Interviewer: The target is a carboxymuconolactone decarboxylase family protein from Xanthobacter oligotrophicus: MSVQALASSPAQDAGTALTPSERDRYDANYIALFGDVSENAHRRWEVTDRLGRTDLVRLIEDLRIKAIHENSLGIKVQQLVQFGQLVALGKKPAAEHHAQAALKAGATVDELLGVVETAFITGGVPAYSLGIEIIAALEPAPAR

The starting binder is a nanobody, numbered sequentially rather than by an antibody scheme: EVQLVESGGGLVQAGGSLRLSCVASGITISNKFMAWYRQPPGNERDWVATITRDYTNYADSVKGRFTVSRDNAKNTLYLQMNSLEPEDTATYYCWDVTGDIWGQGTLVTVSS

Predicted starting complex, target first:
């Protein structure tokens, strides 16, 4: 039996593949954060469904939903923290997505800059330079 | 014991407005990750709108016409639907995404 807090019930998931209801639920999180489904998540689900390794995907997606939406920080601050962590780890595409999610949640460019300055303390000039590059790409506002 | 109950559906002419309600019992919906979905006759469920602790989000097909909101004192989620079109005909469901609890749905029919 998978972890009770994360699992749907074993009664409706007799197989290894994500059900349509589970996919809808996980997609709802990406839509809430980014405004669209995640092509990368769909590719991961398709691969793990095909290979019979879906149990971990359920745990990861359920944990992600809980950690973001039941977080005591609120979504804005949680996304700012996640943005800073990804900047410090040097993960540009993910950091870009979470900068946009933070803005969607009401963060300002000044707050993103503060996070990048904080990431400098942890990750040095490479983290700072990456964060500045990401912020610079947010201007001008119309299309990006 | 936890329930979401939608109401406010009905027959309306194109261009009209409806306000759907979703009353929660057994849970408190303030700050929860909630959504509205709809299922047109004979089709898959489509996402309509999401409300999180901090913001709202809308499908492109309803953006500018529909508004999701909640009244914490009444433990109720709302969907205000304006400028309704025949394509909006569907059964509308509210959903507690975090708890994975669906309402029973309320039918909206938009006639030309």
């Amino acid at each position: 039996m998978s972890v009770q807090a994360l699992a749907s019930s074993p009664a409706q998931d007799a197989g290894t593949a994500l059900t349509p209801s589970e996919r809808d639920r996980y997609d709802a999180n990406y839509i809430a954060l980014f405004g669209d489904v995640s092509e990368n998540a769909h590719r991961r689900w398709e691969v793990t469904d095909r290979l019979g390794r879906t149990d971990l995907v359920r745990l990861i997606e359920d944990l992600r939903i809980k950690a973001i939406h039941e977080n005591s920080l609120g979504i804005k601050v949680q996304q700012l923290v996640q943005f800073g962590q990804l900047v410090a780890l040097g993960k540009k595409p993910a950091a870009e997505h979470h900068a946009q999610a933070a803005l969607k949640a009401g963060a300002t460019v000044d707050e993103l800059l503060g996070v990048v300055e904080t990431a400098f303390i942890t990750g040095g000039v490479p983290a700072y330079s990456l964060g500045i590059e990401i912020i610079a790409a947010l201007e001008p506002a119309p299309a990006r | 014991e936890v329930q979401l109950v939608e109401s406010g559906g009905g027959l309306v002419q194109a261009g009209g407005s409806l306000r759907l309600s979703c009353v929660a019992s057994g849970i408190t919906i303030s700050n929860k990750f909630m959504a509205w979905y709809r299922q047109p006759p004979g089709n898959e469920r489509d996402w309509v709108a999401t409300i999180t602790r901090d913001y709202t989000n809308y499908a492109d097909s309803v953006k500018g016409r529909f508004t999701v909101s909640r009244d914490n004192a009444k433990n109720t989620l709302y969907l205000q639907m304006n400028s309704l079109e025949p394509e909006d005909t569907a059964t509308y469901y509210c959903w507690d995404v975090t708890g994975d609890i669906w309402g029973q749905g309320t039918l909206v029919t938009v006639s030309s």

Where does it sit?

Designer: On a mostly helical surface, around target residues 21–35, 62–75, K104 and A105. The binder's CDR1 rests F33 against target A28, N29, A32 and H69. CDR2 reaches target I75 and K104, while CDR3 meets target R25. All structures and binding effects here are computed predictions, not measurements.

Interviewer: With that design as the reference, what does D54E in CDR2 do?

Designer: It scores level with the reference and is not kept. Both acids hydrogen-bond to the backbone of target I75. The longer glutamate also leans on that residue, without evident benefit.

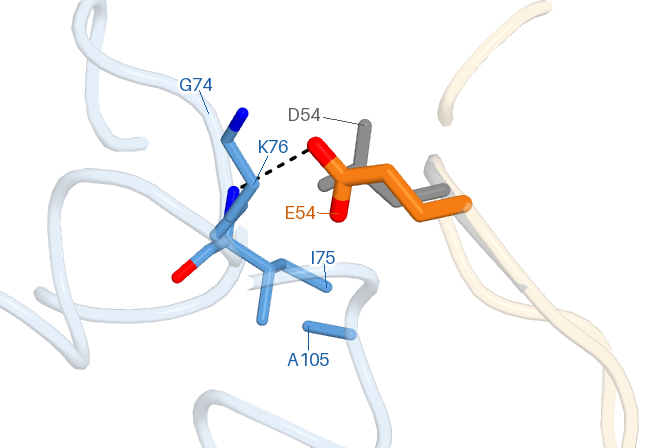
D54E near target G74 and I75, with the old side chain gray, the new one orange and target residues blue. These views use one predicted model apiece and draw its polar contacts as dashes; a bond that most other predictions lack is treated as absent in the text.

Interviewer: And Y55F, next door?

Designer: Predicted binding is essentially unchanged, so the reference stays. Removing the hydroxyl costs a hydrogen bond to the backbone of target A32, but the ring still lies against target A32, I75 and A105. The ring seems to be the useful part.

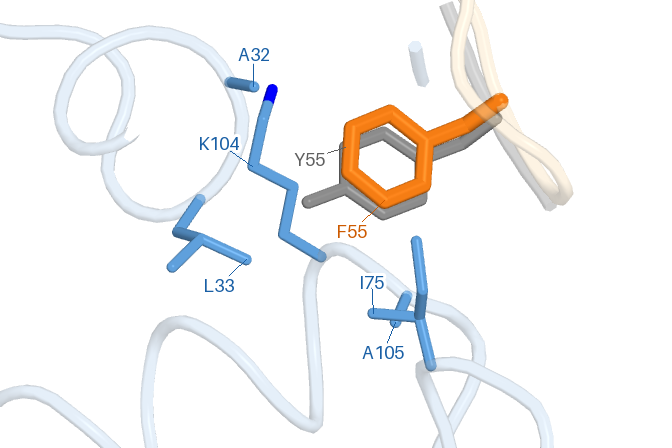
Y55F among target A32, I75 and A105.

Interviewer: What about T52D, also in CDR2?

Designer: It is predicted to diminish binding. Threonine nestles against target H69 and I75, whereas the mutant cannot be placed reliably. Partly burying a charge there may be costly.

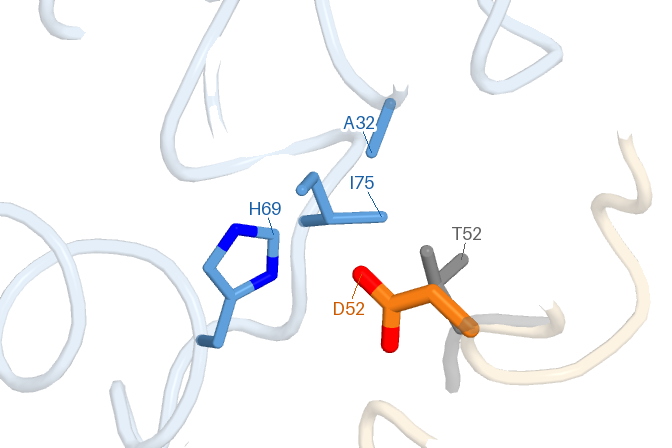
T52D beside target H69 and I75.

Interviewer: Suppose R53G and Y55F come together with D100N in CDR3?

Designer: That is a predicted gain, and this mutant becomes the reference. Glycine gives up arginine's contacts with target N71 and G74. F55 adds target L33 and K104 to the ring's partners, and N100 stays against target R25. Binder T52 also gains a hydrogen bond to target H69. The loop may settle differently, but no single mutation can take the credit.

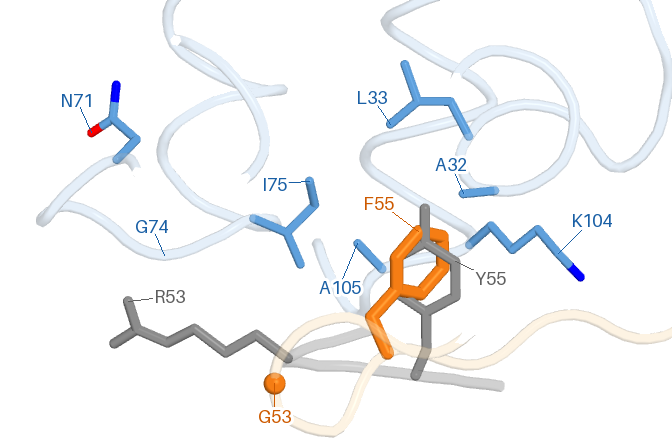
Y55F and R53G with target A32, L33, N71, G74 and K104.

Interviewer: From there, how does T52Y fare?

Designer: It scores far below the reference. Threonine hydrogen-bonds to target H69, and with tyrosine no dependable binding mode emerges. The ring is probably too bulky.

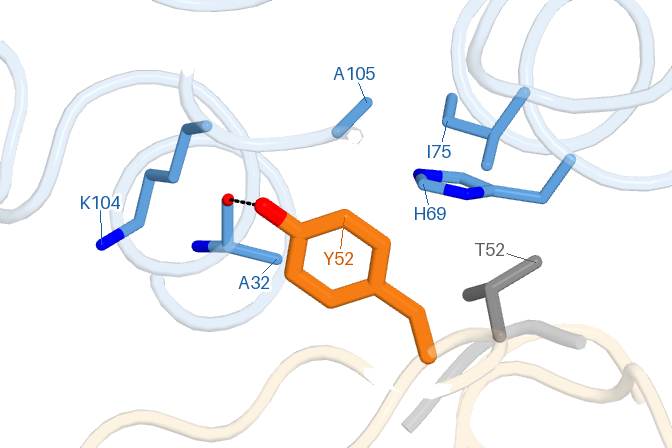
T52Y near target A32, H69 and I75.

Interviewer: And T52I?

Designer: Another large predicted loss, again without a reliable pose. Isoleucine branches like threonine but is larger and has no hydroxyl for target H69, so size, polarity or both may matter.

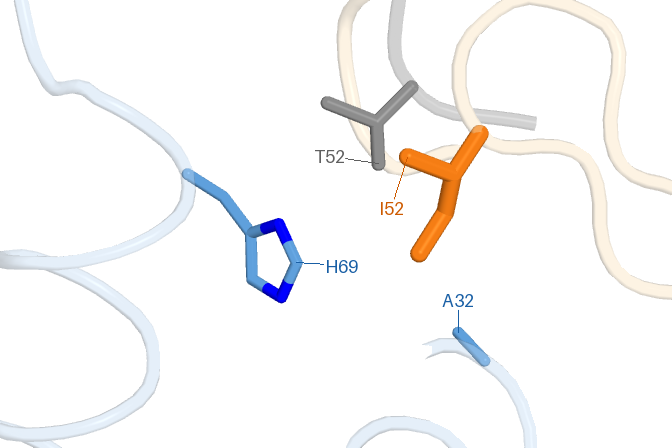
T52I with target A32 and H69.

Interviewer: Further along CDR2, what does N57Y do?

Designer: It scores below the reference. Asparagine hydrogen-bonds to target K104 and the backbone of target I31. Tyrosine touches target A32 and K104 but makes neither bond, apparently a poor trade.

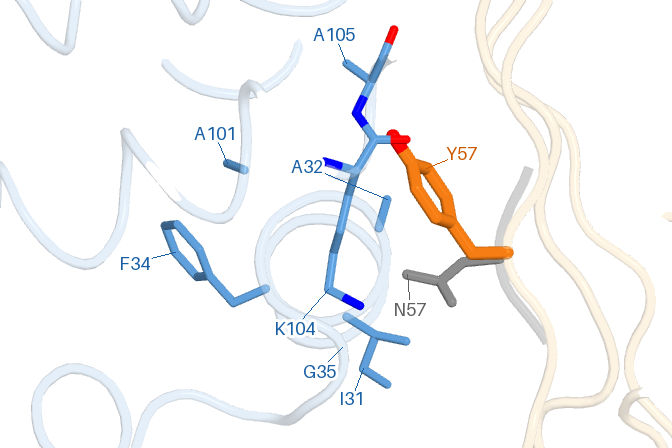
N57Y near target I31, A32 and K104.

Interviewer: What about N57F?

Designer: It is predicted to diminish binding sharply, and the mutant's placement is uncertain. A phenylalanine side chain cannot replace asparagine's hydrogen bonds, which fits a preference for a compact polar residue.

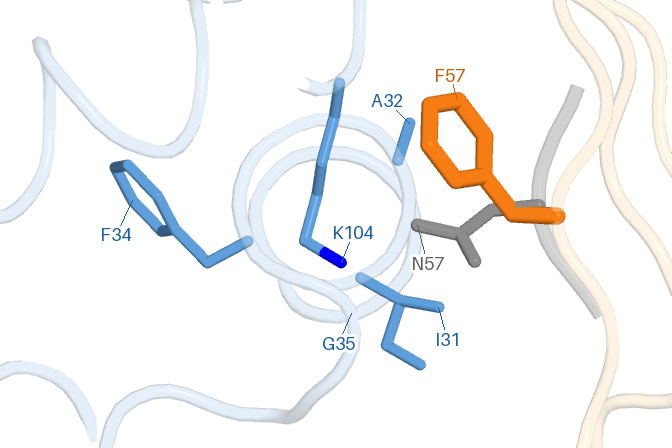
N57F beside target I31, A32 and K104.

Interviewer: In CDR3, how does N100M compare?

Designer: It is a predicted loss. Methionine lies against target R25 as asparagine does, and binder V97 and T98 even gain contacts. The contacts don't explain this result.

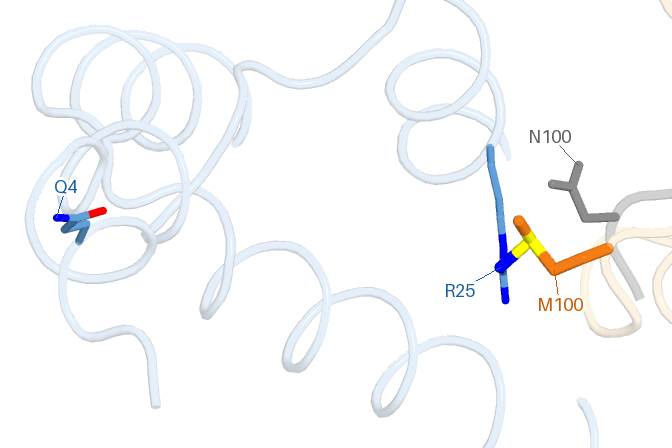
N100M with target Q4 and R25.

Interviewer: What if CDR2 takes T52H, F55Y and T56P at once?

Designer: The mutant scores far below the reference and has no trustworthy pose. Histidine may crowd target H69, and proline may distort the loop, although T56 has no stable target contact. Tyrosine at 55 is tolerated in the starting design, but these effects cannot be separated.

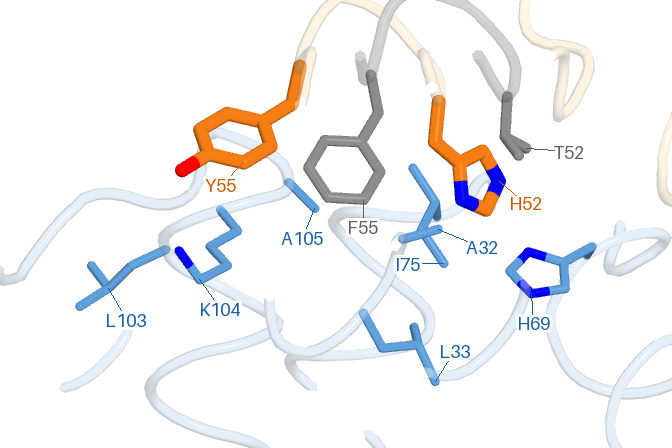
F55Y and T52H among target A32, H69, I75 and K104.

Interviewer: And N100E?

Designer: It is predicted to diminish binding. Glutamate keeps the contact with target R25 and adds a salt bridge to it, so the contacts alone would mislead. Pairing charges does not always repay the cost of stripping away their water.

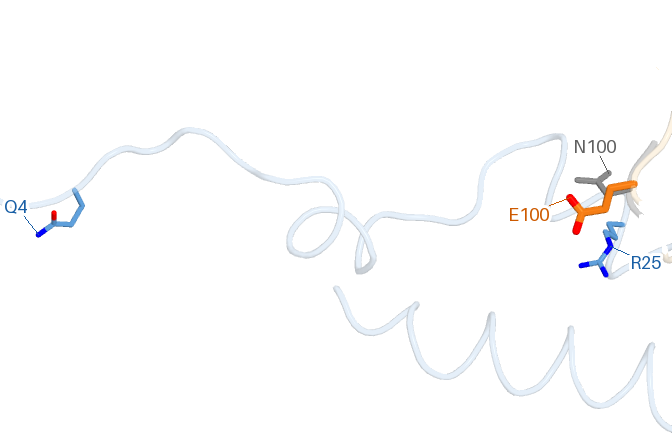
N100E near target Q4 and R25.

Interviewer: What happens with T98W, in the same loop?

Designer: It is predicted to boost binding and joins the reference. The backbone hydrogen bond to target R25 remains. Threonine's side chain meets only target E70, while tryptophan also spreads across target D62, I65 and K66. Its broad ring probably helps by covering the isoleucine and the carbon stems of the charged residues. Binder K32 also gains a salt bridge to target E70, and binder F33 a backbone hydrogen bond to it.

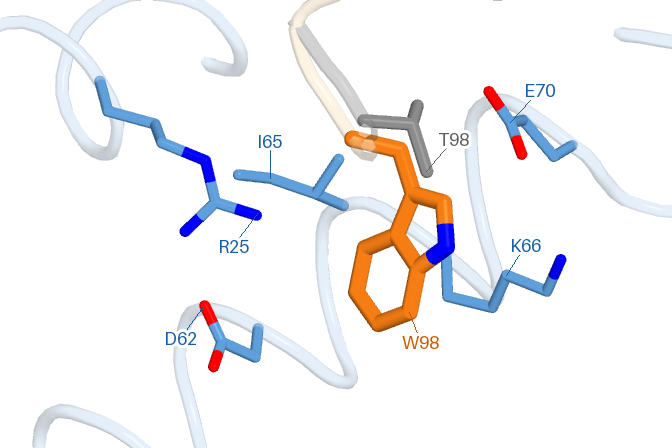
T98W with target R25, D62, I65, K66 and E70.

Interviewer: How about F33P in CDR1, with N100D and I101V in CDR3?

Designer: A large predicted loss, with no convincing placement. Proline removes the ring lying among target A28, N29, A32, I65 and H69, along with a backbone hydrogen-bond donor. That makes it a plausible culprit, though the other mutations may contribute: N100 touches target R25, while I101 has no lasting target contact.

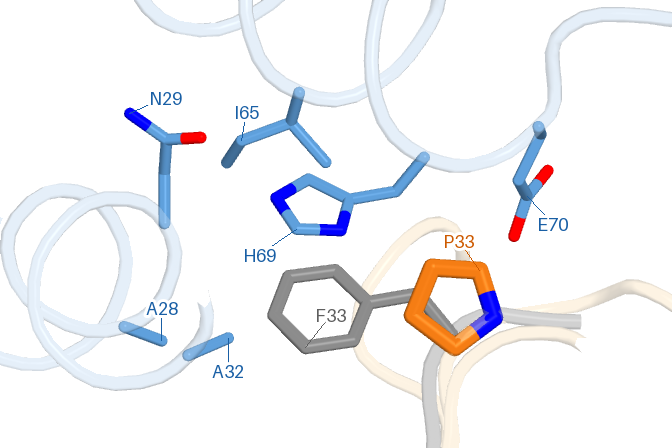
F33P laid onto the earlier design's pose, near target A28, N29, I65 and H69.

Interviewer: What does W98S do?

Designer: It scores below the reference, so tryptophan stays. Serine preserves the backbone bond to target R25 but no longer covers target D62, I65, K66 and E70. That supports a role for the large side chain.

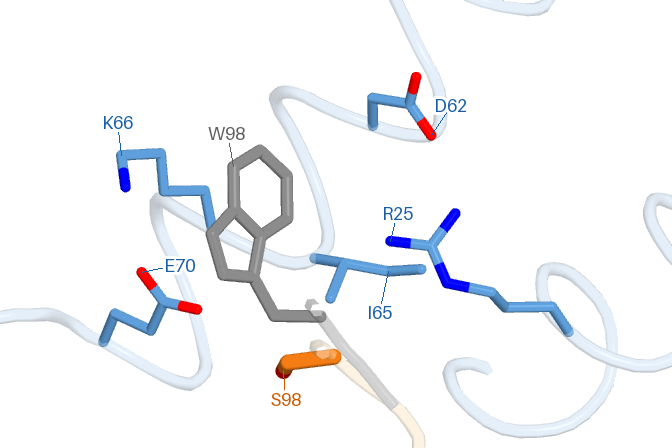
W98S beside target R25, D62, I65 and K66.

Interviewer: And T50S, in CDR2?

Designer: It scores about even and is not carried forward. Either residue touches target A32, so threonine's methyl group seems dispensable.

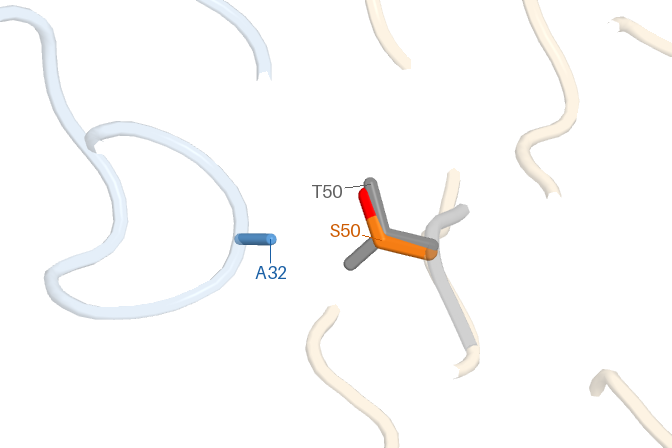
T50S next to target A32.

Interviewer: What about K32R and F33R in CDR1, plus T52I?

Designer: Together they are predicted to diminish binding greatly, leaving no reliable pose. They alter the salt-bridge partner of target E70, put a charge in place of the F33 ring and remove the hydroxyl facing target H69. T52I alone is a large predicted loss in an earlier reference, so this says little about either arginine.

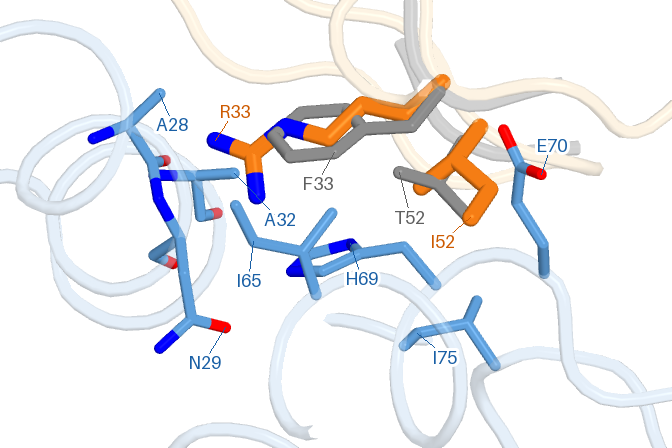
F33R and T52I laid onto the earlier design's pose, near target A32, H69, E70 and I75.

Interviewer: How does T52S compare?

Designer: It scores above the reference and replaces it. Serine keeps the hydrogen bond to target H69 while shedding threonine's packing against target H69 and I75. Perhaps the hydroxyl fits more easily without the methyl. Elsewhere, binder N100 gains a hydrogen bond to target S21, while the CDR1 bonds to target E70 and binder N57's bond to target I31 disappear.

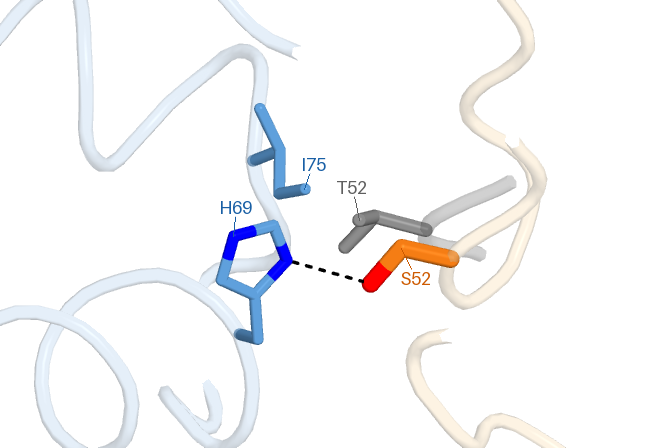
T52S with target H69 and I75.

Interviewer: And T50N, F55L and T56L together in CDR2?

Designer: That is a predicted loss. Position 50 still touches target A32, and position 56 still only grazes target K104. Leucine at 55 keeps most of the ring's partners but exchanges target A32 for L33. Losing the flat ring may matter, though this mutant does not isolate it.

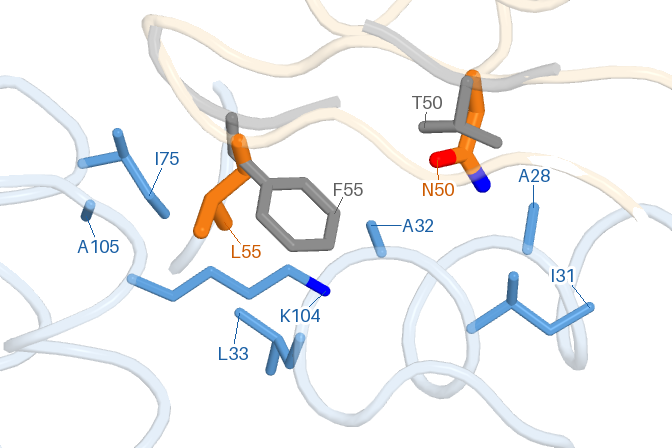
F55L and T50N near target A32, L33 and I75, with the old binder laid onto the new pose.

Interviewer: Which design comes out best overall?

Designer: The one carrying T52S, R53G, Y55F, T98W and D100N. It scores far above the start, and its interface is predicted with confidence: EVQLVESGGGLVQAGGSLRLSCVASGITISNKFMAWYRQPPGNERDWVATISGDFTNYADSVKGRFTVSRDNAKNTLYLQMNSLEPEDTATYYCWDVWGNIWGQGTLVTVSS

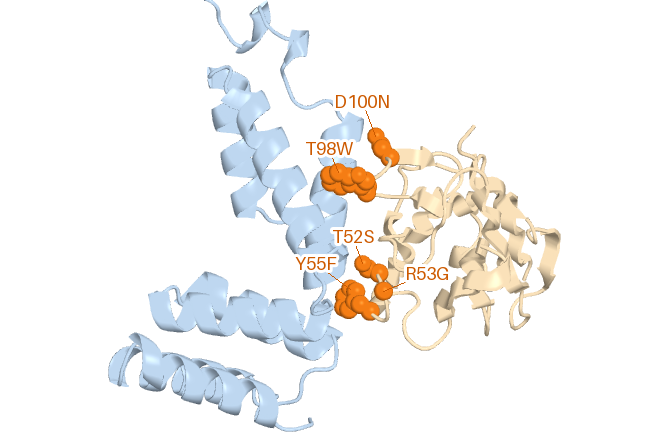
The final complex, with the target pale blue, the binder pale orange and side chains that differ from the start as orange spheres.

Interviewer: So what does this target want from a binder?

Designer: The predictions favor aromatic rings on its helices: F33 among target A28, A32 and H69, F55 against target A32, I75 and A105, and W98 across target D62, I65 and K66. The evidence is most direct for W98. They also favor compact, neutral polar residues: S52 bonding to target H69, N57 to the backbone around target I31 and A32, and N100 beside target S21 and R25. The binder backbone at 97 and 98 holds target R25.

They disfavor bulk or charge at 52, aromatics at 57, methionine or glutamate at 100, and a small residue at 98. Replacing the rings at 33 or 55 with nonaromatic residues also looks risky, though that rests on combined mutations.